Side-chain chemistry of a nanobody against RemB

The site on the extracellular matrix regulator RemB, from Alicyclobacillus, posed the problem of gripping a largely polar, acidic surface. Glutamines and glutamates on its helices lay beside an acidic loop, with a few nonpolar side chains among them. Such groups are well solvated, so a binder has to compensate for the water it displaces. All structures and outcomes described here were predicted computationally, and none was tested by experiment.

The target sequence was: MFIHIGGDTMVALDDIIGIFPIRVQQEPAVQKLLERLEREERTQTVDVGEVKSMVLTDRTAYFSPISSATLKRRASILETSERIEFR

The starting nanobody was: QVQLVESGGGSVQAGGSLRLSCAASGQTEYLFYMGWFRQAPGKEREGVAALRIFDGSTYYADSVKGRFTVSLDNAKNTVYLQMNSLKPEDTALYYCAANQVVTTYPLKEKAYRYWGQGTQVTVSA

Folding the sequences together gives this model.
């Protein structure tokens, strides 16, 4: 299952480590992580517009104009549908 | 959308001072850095100074360190560049820039998504 996070970008739900409001980048540990990922070319801004959230995966941190609350709600709905289909 | 409007450019004799302003408007809530860049005729645009908004940390190119000071009026979403001890080699079109995400490279052009139109600074000998 894939979730749309802005522009033409789809991310597999299984790859998502976390979905965070963009203000988490104010935390020093998050800054260090994002700086390392940037140096490794593993960050991506996925669309135009104001960045509102960060979607962290095992490979890439994505900066999305869709709020973390909205993305978390979309992910929860998809996970529920997958559980029903596999029963 | 974020709009950036620079002002305060002009002509000054070497040794003089100028203060540039950059007002940010629109969706400014999540801006993380604001910075100043400059482009002299026939040269590439280069980073001059930058400020990290949430804690006020500042970054300067070696060529301006000790002469230029970047500061923020957070209530007005306005960043300033105080330029002292100006030299003819400081003559350039000065641009304000902003971005929304942390970067290792706050003085690199590629880190910035939003740009002003520029304000001219001319320093005569």
């Amino acid at each position: 299952m894939f979730i749309h996070i802005g522009g033409d970008t789809m991310v597999a739900l299984d790859d998502i480590i976390g979905i965070f409001p963009i203000r988490v980048q104010q935390e020093p540990a998050v800054q260090k992580l994002l700086e390392r990922l940037e140096r490794e070319e593993r960050t991506q801004t996925v669309d135009v517009g104001e960045v509102k959230s960060m979607v962290l995966t095992d490979r890439t941190a994505y900066f999305s104009p869709i709020s973390s609350a909205t993305l978390k709600r979309r992910a929860s709905i998809l996970e529920t549908s997958e559980r029903i289909e596999f029963r | 959308q974020v709009q950036l409007v620079e002002s305060g450019g002009g002509s000054v004799q070497a040794g003089g001072s100028l203060r540039l302003s950059c007002a940010a408007s629109g969706q400014t809530e999540y801006l993380f850095y604001m910075g100043w860049f400059r482009q002299a005729p026939g040269k590439e645009r280069e980073g001059v100074a930058a400020l990290r908004i949430f804690d006020g940390s500042t970054y300067y190119a070696d060529s301006v360190k000790g002469r230029f000071t970047v500061s923020l009026d957070n209530a007005k979403n306005t960043v300033y560049l105080q330029m002292n001890s100006l030299k003819p080699e400081d003559t350039a079109l000065y641009y304000c820039a902003a971005n929304q995400v942390v970067t290792t490279y706050p003085l690199k052009e590629k880190a910035y998504r939003y740009w002003g139109q520029g304000t001219q600074v001319t320093v005569s000998a």

Residues are numbered sequentially along each chain, without an antibody numbering scheme. The binder's third hypervariable loop, CDR3, reached from the target's helical residues Gln25 to Glu38 across to its loop at Asp47 to Val51. CDR1 met target Ile22, Gln25, Gln26 and Glu50, and CDR2 met Gln26 and Gln31. Each step made one substitution in the binder, starting from the running best.

The first step changed threonine 104 to alanine in CDR3. The threonine had hydrogen-bonded to target Glu38 through both backbone and side chain. The predicted verdict was greatly improved binding, and the substitution was carried forward. Ala104 kept the backbone bond and rested against target Glu35. The hydroxyl's bond may not have repaid its desolvation, and a small methyl group probably fitted the helix more easily.

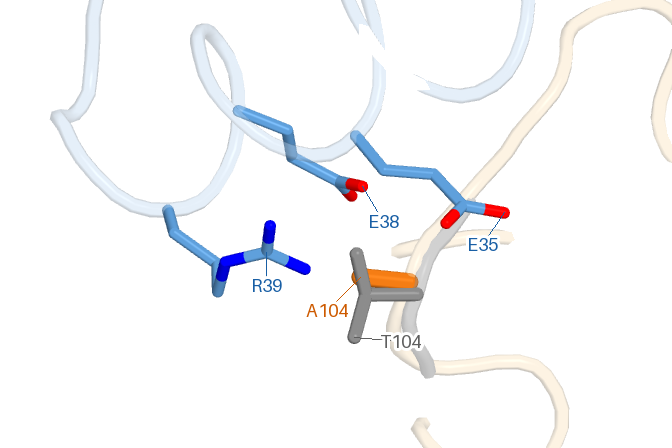
Threonine 104 to alanine, with the old side chain in gray, the new one in orange, and target Glu35, Glu38 and Arg39 in blue. These views use one predicted model apiece and draw its polar contacts as dashes; the text counts only contacts that most of the models share.

Step two changed tyrosine 30 to asparagine in CDR1, where the ring had lain against target Ile22 and Glu50. With this substitution, the binder was expected to bind about equally well, and Tyr30 stayed. Asn30 gave up Ile22 but hydrogen-bonded to target Glu50 and the Val51 backbone, while binder Gln27 lost its bond to Glu50. Gains and losses plausibly cancelled.

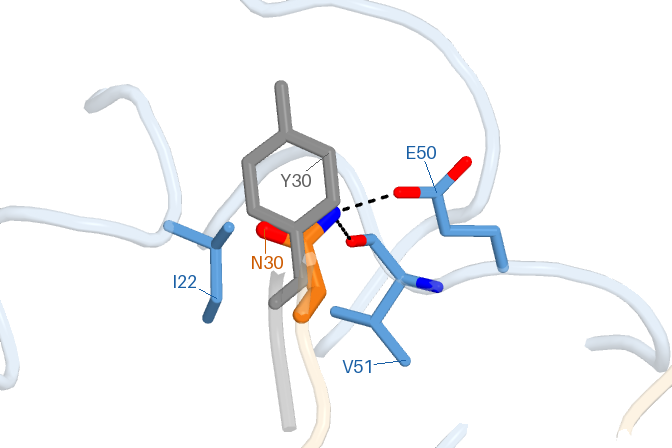
Tyrosine 30 to asparagine, with target Ile22, Glu50 and Val51.

Step three changed alanine 104 to arginine. The alanine had touched target Glu35 and bonded through its backbone to Glu38. In the prediction, this made for a far worse binder, so Ala104 remained. The arginine preserved both contacts but also pressed against target Arg39. Repulsion between the positive charges was a likely cause, along with bulk at a position that seemed to prefer a small residue.

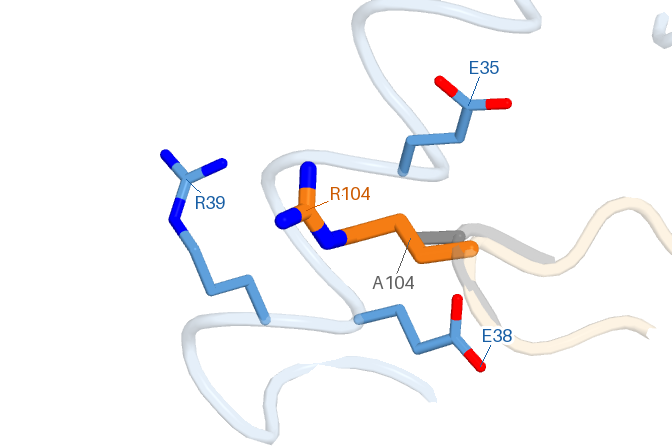
Alanine 104 to arginine, with target Glu35, Glu38 and Arg39.

Step four changed threonine 103 to lysine, at a CDR3 position that had hydrogen-bonded to target Glu38. Against the running best, it likely lost on predicted binding and was dropped. Lys103 lay against Glu38 without that bond. Binder Tyr105 also left Glu38 and binder Gln27 lost its bond to Glu50, although contacts with target Arg39 and Val48 appeared elsewhere. Opposite charge was apparently no replacement for a well-placed hydroxyl.

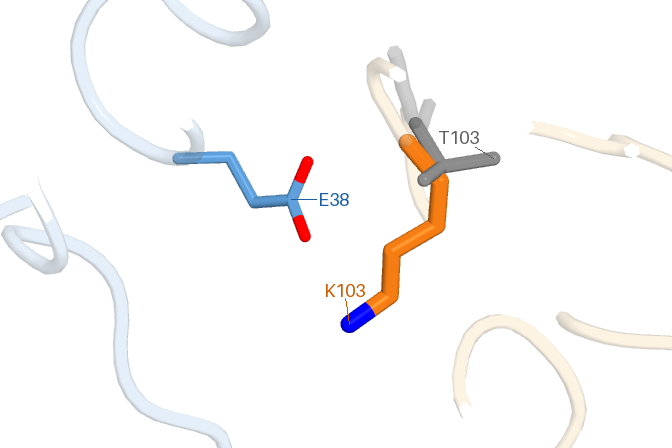
Threonine 103 to lysine, with target Glu38.

Step five changed valine 102 to phenylalanine in CDR3. The valine had sat against target Gln31 and Leu34, with its backbone bonded to Gln25. The variant was predicted to show stronger binding than the running best and took its place. Phe102 held those contacts and extended to target Glu35. The larger ring probably covered more of the helix, enough to outweigh the loss of binder Gln27's bond to target Glu50.

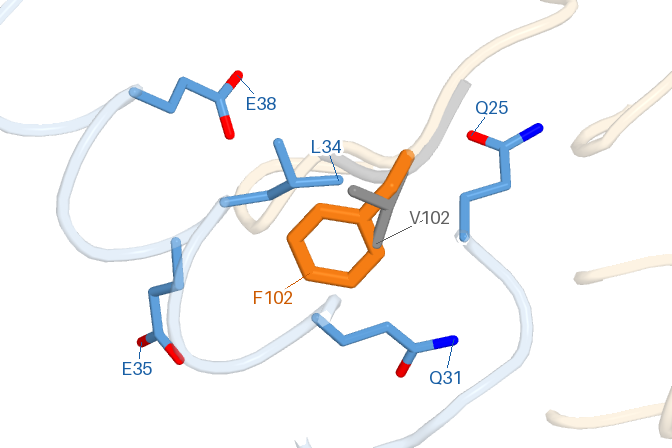
Valine 102 to phenylalanine, with target Gln25, Gln31, Leu34, Glu35 and Glu38.

Step six changed threonine 103 to arginine, replacing the hydroxyl bonded to target Glu38. As modelled, this rendered the binder less potent at binding than the running best, and it was not kept. Arg103 did form a salt bridge with Glu38, but binder Tyr105 came away from that residue, and binder Gln100 from target Glu50. The long side chain may have disturbed more packing than the salt bridge was worth.

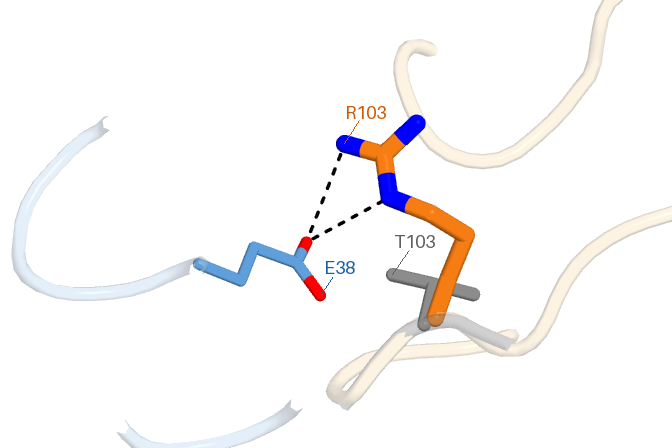
Threonine 103 to arginine, with target Glu38.

Step seven changed threonine 103 to glycine, at the same hydrogen bond to target Glu38. The computed verdict was sharply reduced binding, and the threonine stayed. Gly103 only grazed Glu38, and binder Tyr105 again lost its contact there, while binder Tyr30 picked up target Arg23. Beyond removing the hydroxyl, glycine probably loosened the loop, which could account for the larger penalty.

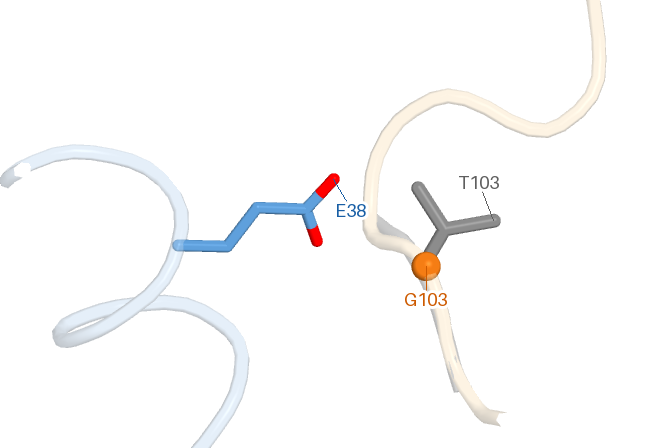
Threonine 103 to glycine, with target Glu38.

Step eight changed glutamine 100 to isoleucine in CDR3. The glutamine had lain along target Glu50 and Val51, bonding to the Val51 backbone through its side chain and to Gln25 through its own backbone. With isoleucine there, the binder was expected to bind worse, and the substitution was discarded. Ile100 retained everything except the bond to Val51. It seemed to have surrendered a polar contact and gained nothing in exchange.

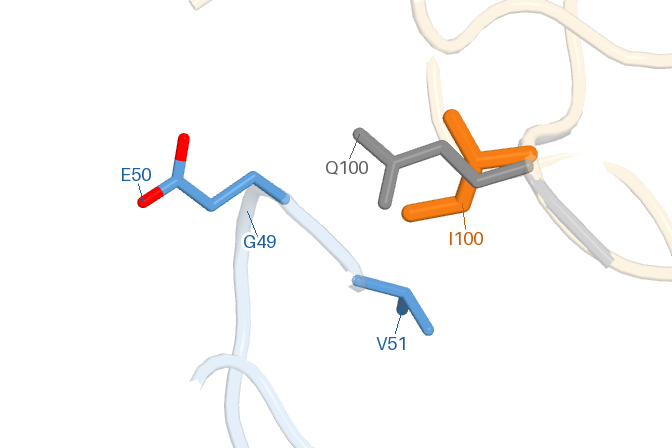
Glutamine 100 to isoleucine, with target Gly49, Glu50 and Val51.

Step nine changed glutamine 100 to tyrosine, starting from the same contacts with target Gln25, Glu50 and Val51. This made for a better predicted binder, which became the running best. Tyr100 also lacked the bond to Val51, but its packing extended to target Gly49. Binder Gln27 and Tyr114 gained hydrogen bonds to the backbones of target Glu50 and Gly49, respectively. Broader coverage of the loop by the flat ring probably supplied the compensation that isoleucine could not.

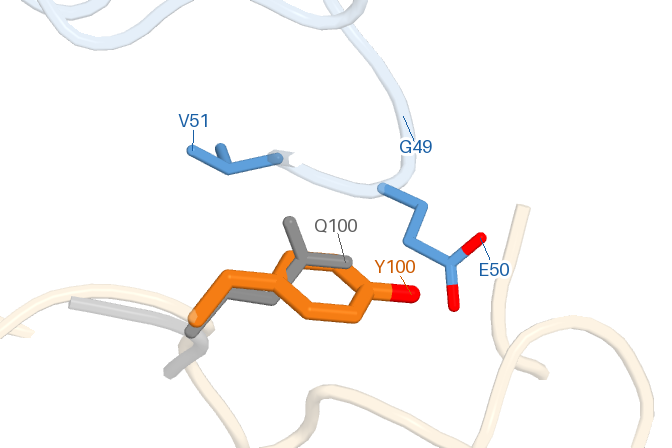
Glutamine 100 to tyrosine, with target Gly49, Glu50 and Val51.

Step ten changed glutamine 27 to glutamate in CDR1. The glutamine had touched target Glu50 and bonded to its backbone. Against the running best, the variant likely tied on predicted binding, and Gln27 was retained. Glu27 kept both contacts while bringing a negative charge near Glu50, and binder Glu29 gained a backbone bond to that same residue. The added bond may have offset the repulsion.

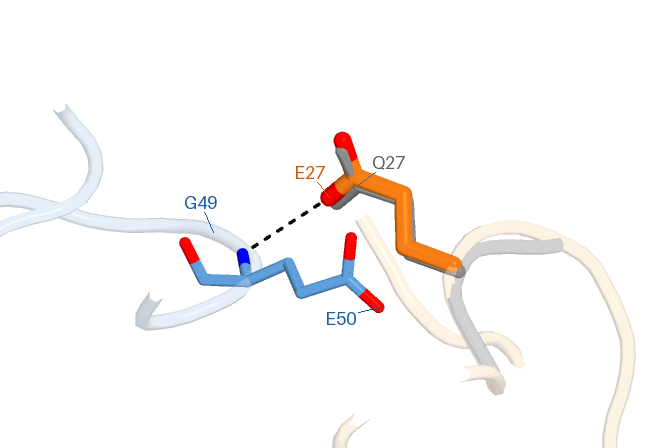
Glutamine 27 to glutamate, with target Gly49 and Glu50.

Step eleven changed phenylalanine 54 to tryptophan in CDR2, where the ring had rested on target Gln26. The variant was predicted to show weaker binding than the running best and was set aside. Trp54 still met Gln26, but the hydrogen bond from binder Arg52 to target Gln31 disappeared. The bulkier indole may have displaced that neighbour.

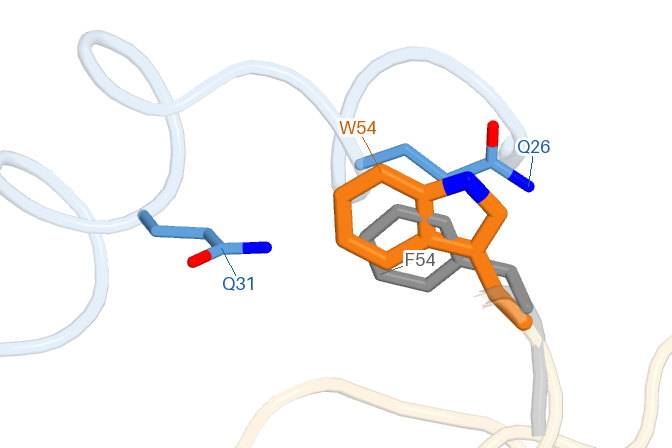
Phenylalanine 54 to tryptophan, with target Gln26 and Gln31.

Step twelve changed threonine 103 to valine, putting a methyl in place of the hydroxyl bonded to target Glu38. By the computation, this left the binder less potent at binding, and Thr103 stayed. Val103 scarcely reached Glu38, and binder Tyr105 lost its contact there too. Because valine nearly matches threonine in shape, this was the clearest suggestion that the hydroxyl itself mattered.

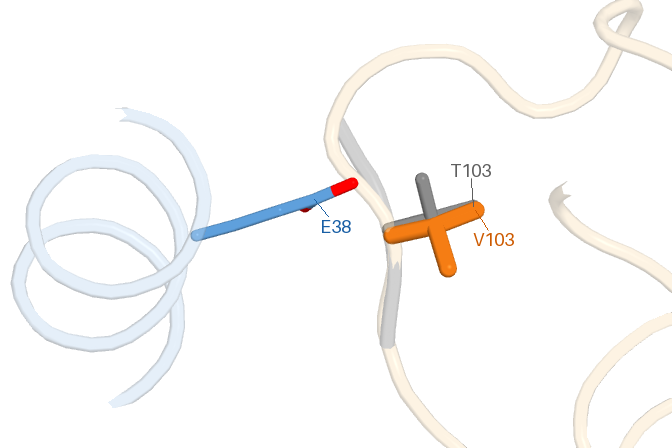
Threonine 103 to valine, with target Glu38.

Step thirteen changed phenylalanine 32 to glycine in CDR1. The ring had covered target Gln25 and Gln26. The predicted verdict was reduced binding, so Phe32 was kept. Gly32 had no lasting contact with the target, and binder Arg52 lost its bond to target Gln31. The ring probably both buried the glutamines and supported the surrounding interface.

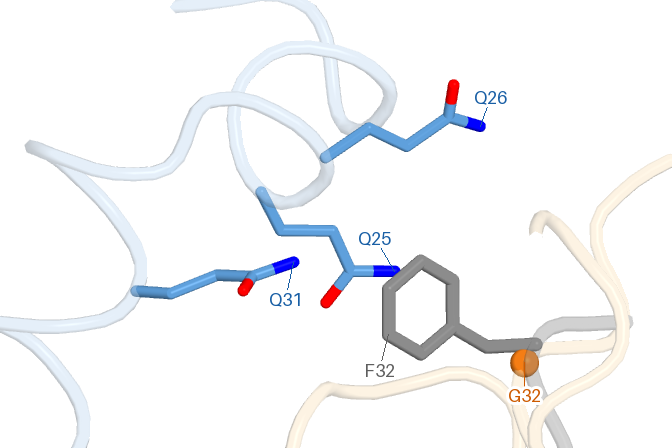
Phenylalanine 32 to glycine, with target Gln25, Gln26 and Gln31.

Step fourteen changed threonine 28 to lysine in CDR1, where the threonine had only brushed target Glu50. With lysine there, the binder was expected to bind about as well as before, and the running best stood. Lys28 found no consistent partner on the target, although binder Glu29 no longer sat near the like charge of Glu50. The position was probably too peripheral for an added charge to count.

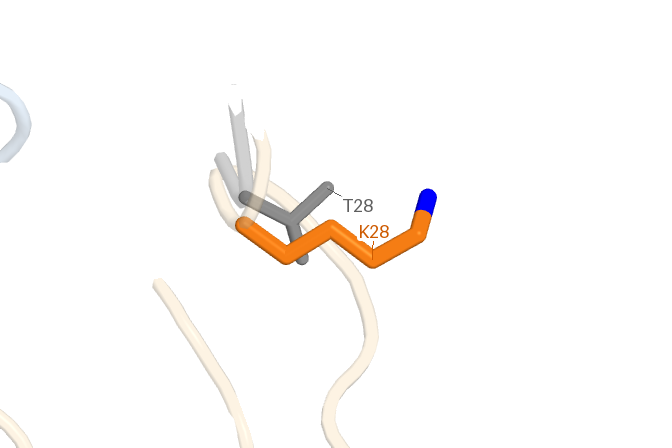
Threonine 28 to lysine, with no target residue near enough to be drawn.

Step fifteen changed tyrosine 114 to serine in CDR3. The tyrosine had hydrogen-bonded to the backbone of target Gly49. This made for an essentially unchanged binder in the prediction, and Tyr114 remained. Ser114 had no steady hold on the target, binder Arg113 lost its bond to the target's Asp47 backbone, and binder Glu29 was no longer close to target Glu50. Either the lost bonds contributed little, or reduced repulsion balanced them.

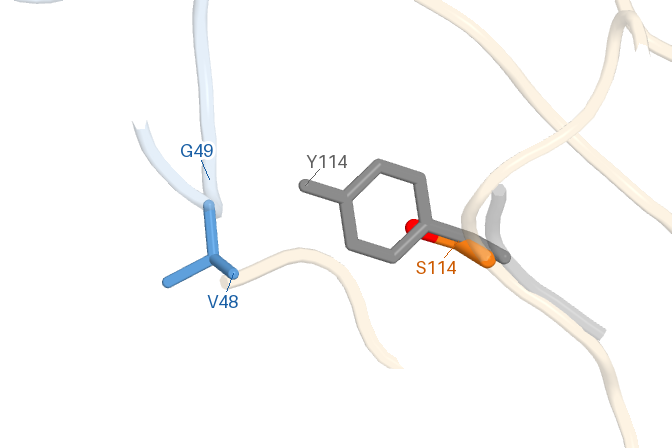
Tyrosine 114 to serine, with target Val48 and Gly49.

Step sixteen changed arginine 113 to leucine in CDR3. The arginine had hydrogen-bonded to the backbone of target Asp47. Against the running best, the variant likely lost heavily on predicted binding and was rejected. It could not be placed reliably on the target, so its contacts were unknown. The Asp47 bond alone was a poor explanation, since it had vanished in the previous step without evident cost. A positive charge near the acidic loop may have been what mattered.

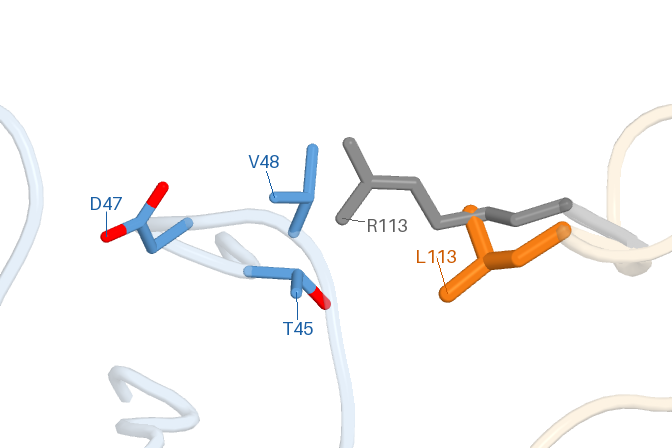
Arginine 113 to leucine, with the variant overlaid on the earlier design's pose beside target Thr45, Asp47 and Val48.

Step seventeen changed tyrosine 100 to leucine. The tyrosine had spanned target Gly49, Glu50 and Val51, with its backbone bonded to Gln25. The variant was expected to show weaker binding than the running best, and Tyr100 was kept. Leu100 held the other contacts but fell short of Gly49. Binder Tyr30 also left target Glu50, and binder Gln27 shifted its bond from that residue's backbone to its side chain. As with isoleucine, an aliphatic group seemed to cover too little of the loop.

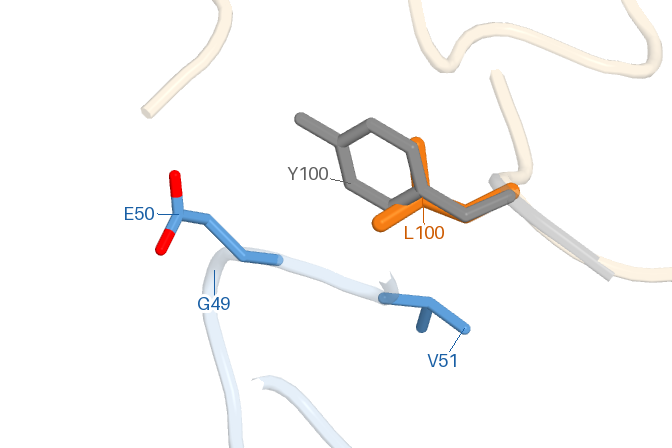
Tyrosine 100 to leucine, with target Gly49, Glu50 and Val51.

The best design overall combined threonine 104 to alanine, valine 102 to phenylalanine and glutamine 100 to tyrosine. It was predicted to bind far better than the starting nanobody, and its interface was modelled with confidence.

Its sequence was: QVQLVESGGGSVQAGGSLRLSCAASGQTEYLFYMGWFRQAPGKEREGVAALRIFDGSTYYADSVKGRFTVSLDNAKNTVYLQMNSLKPEDTALYYCAANYVFTAYPLKEKAYRYWGQGTQVTVSA

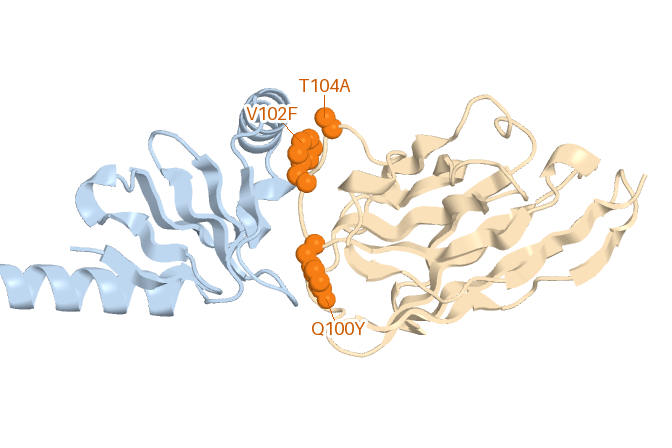
The whole final complex, with the target in pale blue, the binder in pale orange, and the side chains that differ from the start as orange spheres.

The predictions favored an interface carried mainly by the binder's CDR3. They preferred aromatic rings at position 100, over the target's loop from Gly49 to Val51, and at 102, over its helical Gln31, Leu34 and Glu35. Beside target Glu38, they favored threonine's hydroxyl at 103 and a small alanine at 104. They also favored keeping binder Arg113 near the acidic loop, and binder Phe32 and Phe54 on the target's glutamines. Binder positions 27, 28, 30 and 114 each tolerated the one substitution tried, without gain.

The changes they disfavored were long cations or loss of the hydroxyl at 103, arginine at 104 beside target Arg39, aliphatic residues at 100, leucine at 113, removal of the ring at 32 and its enlargement at 54. Acidic as the site was, none of the added positive charges improved predicted binding, and the gains appeared to come from side chains whose size and shape suited the surface.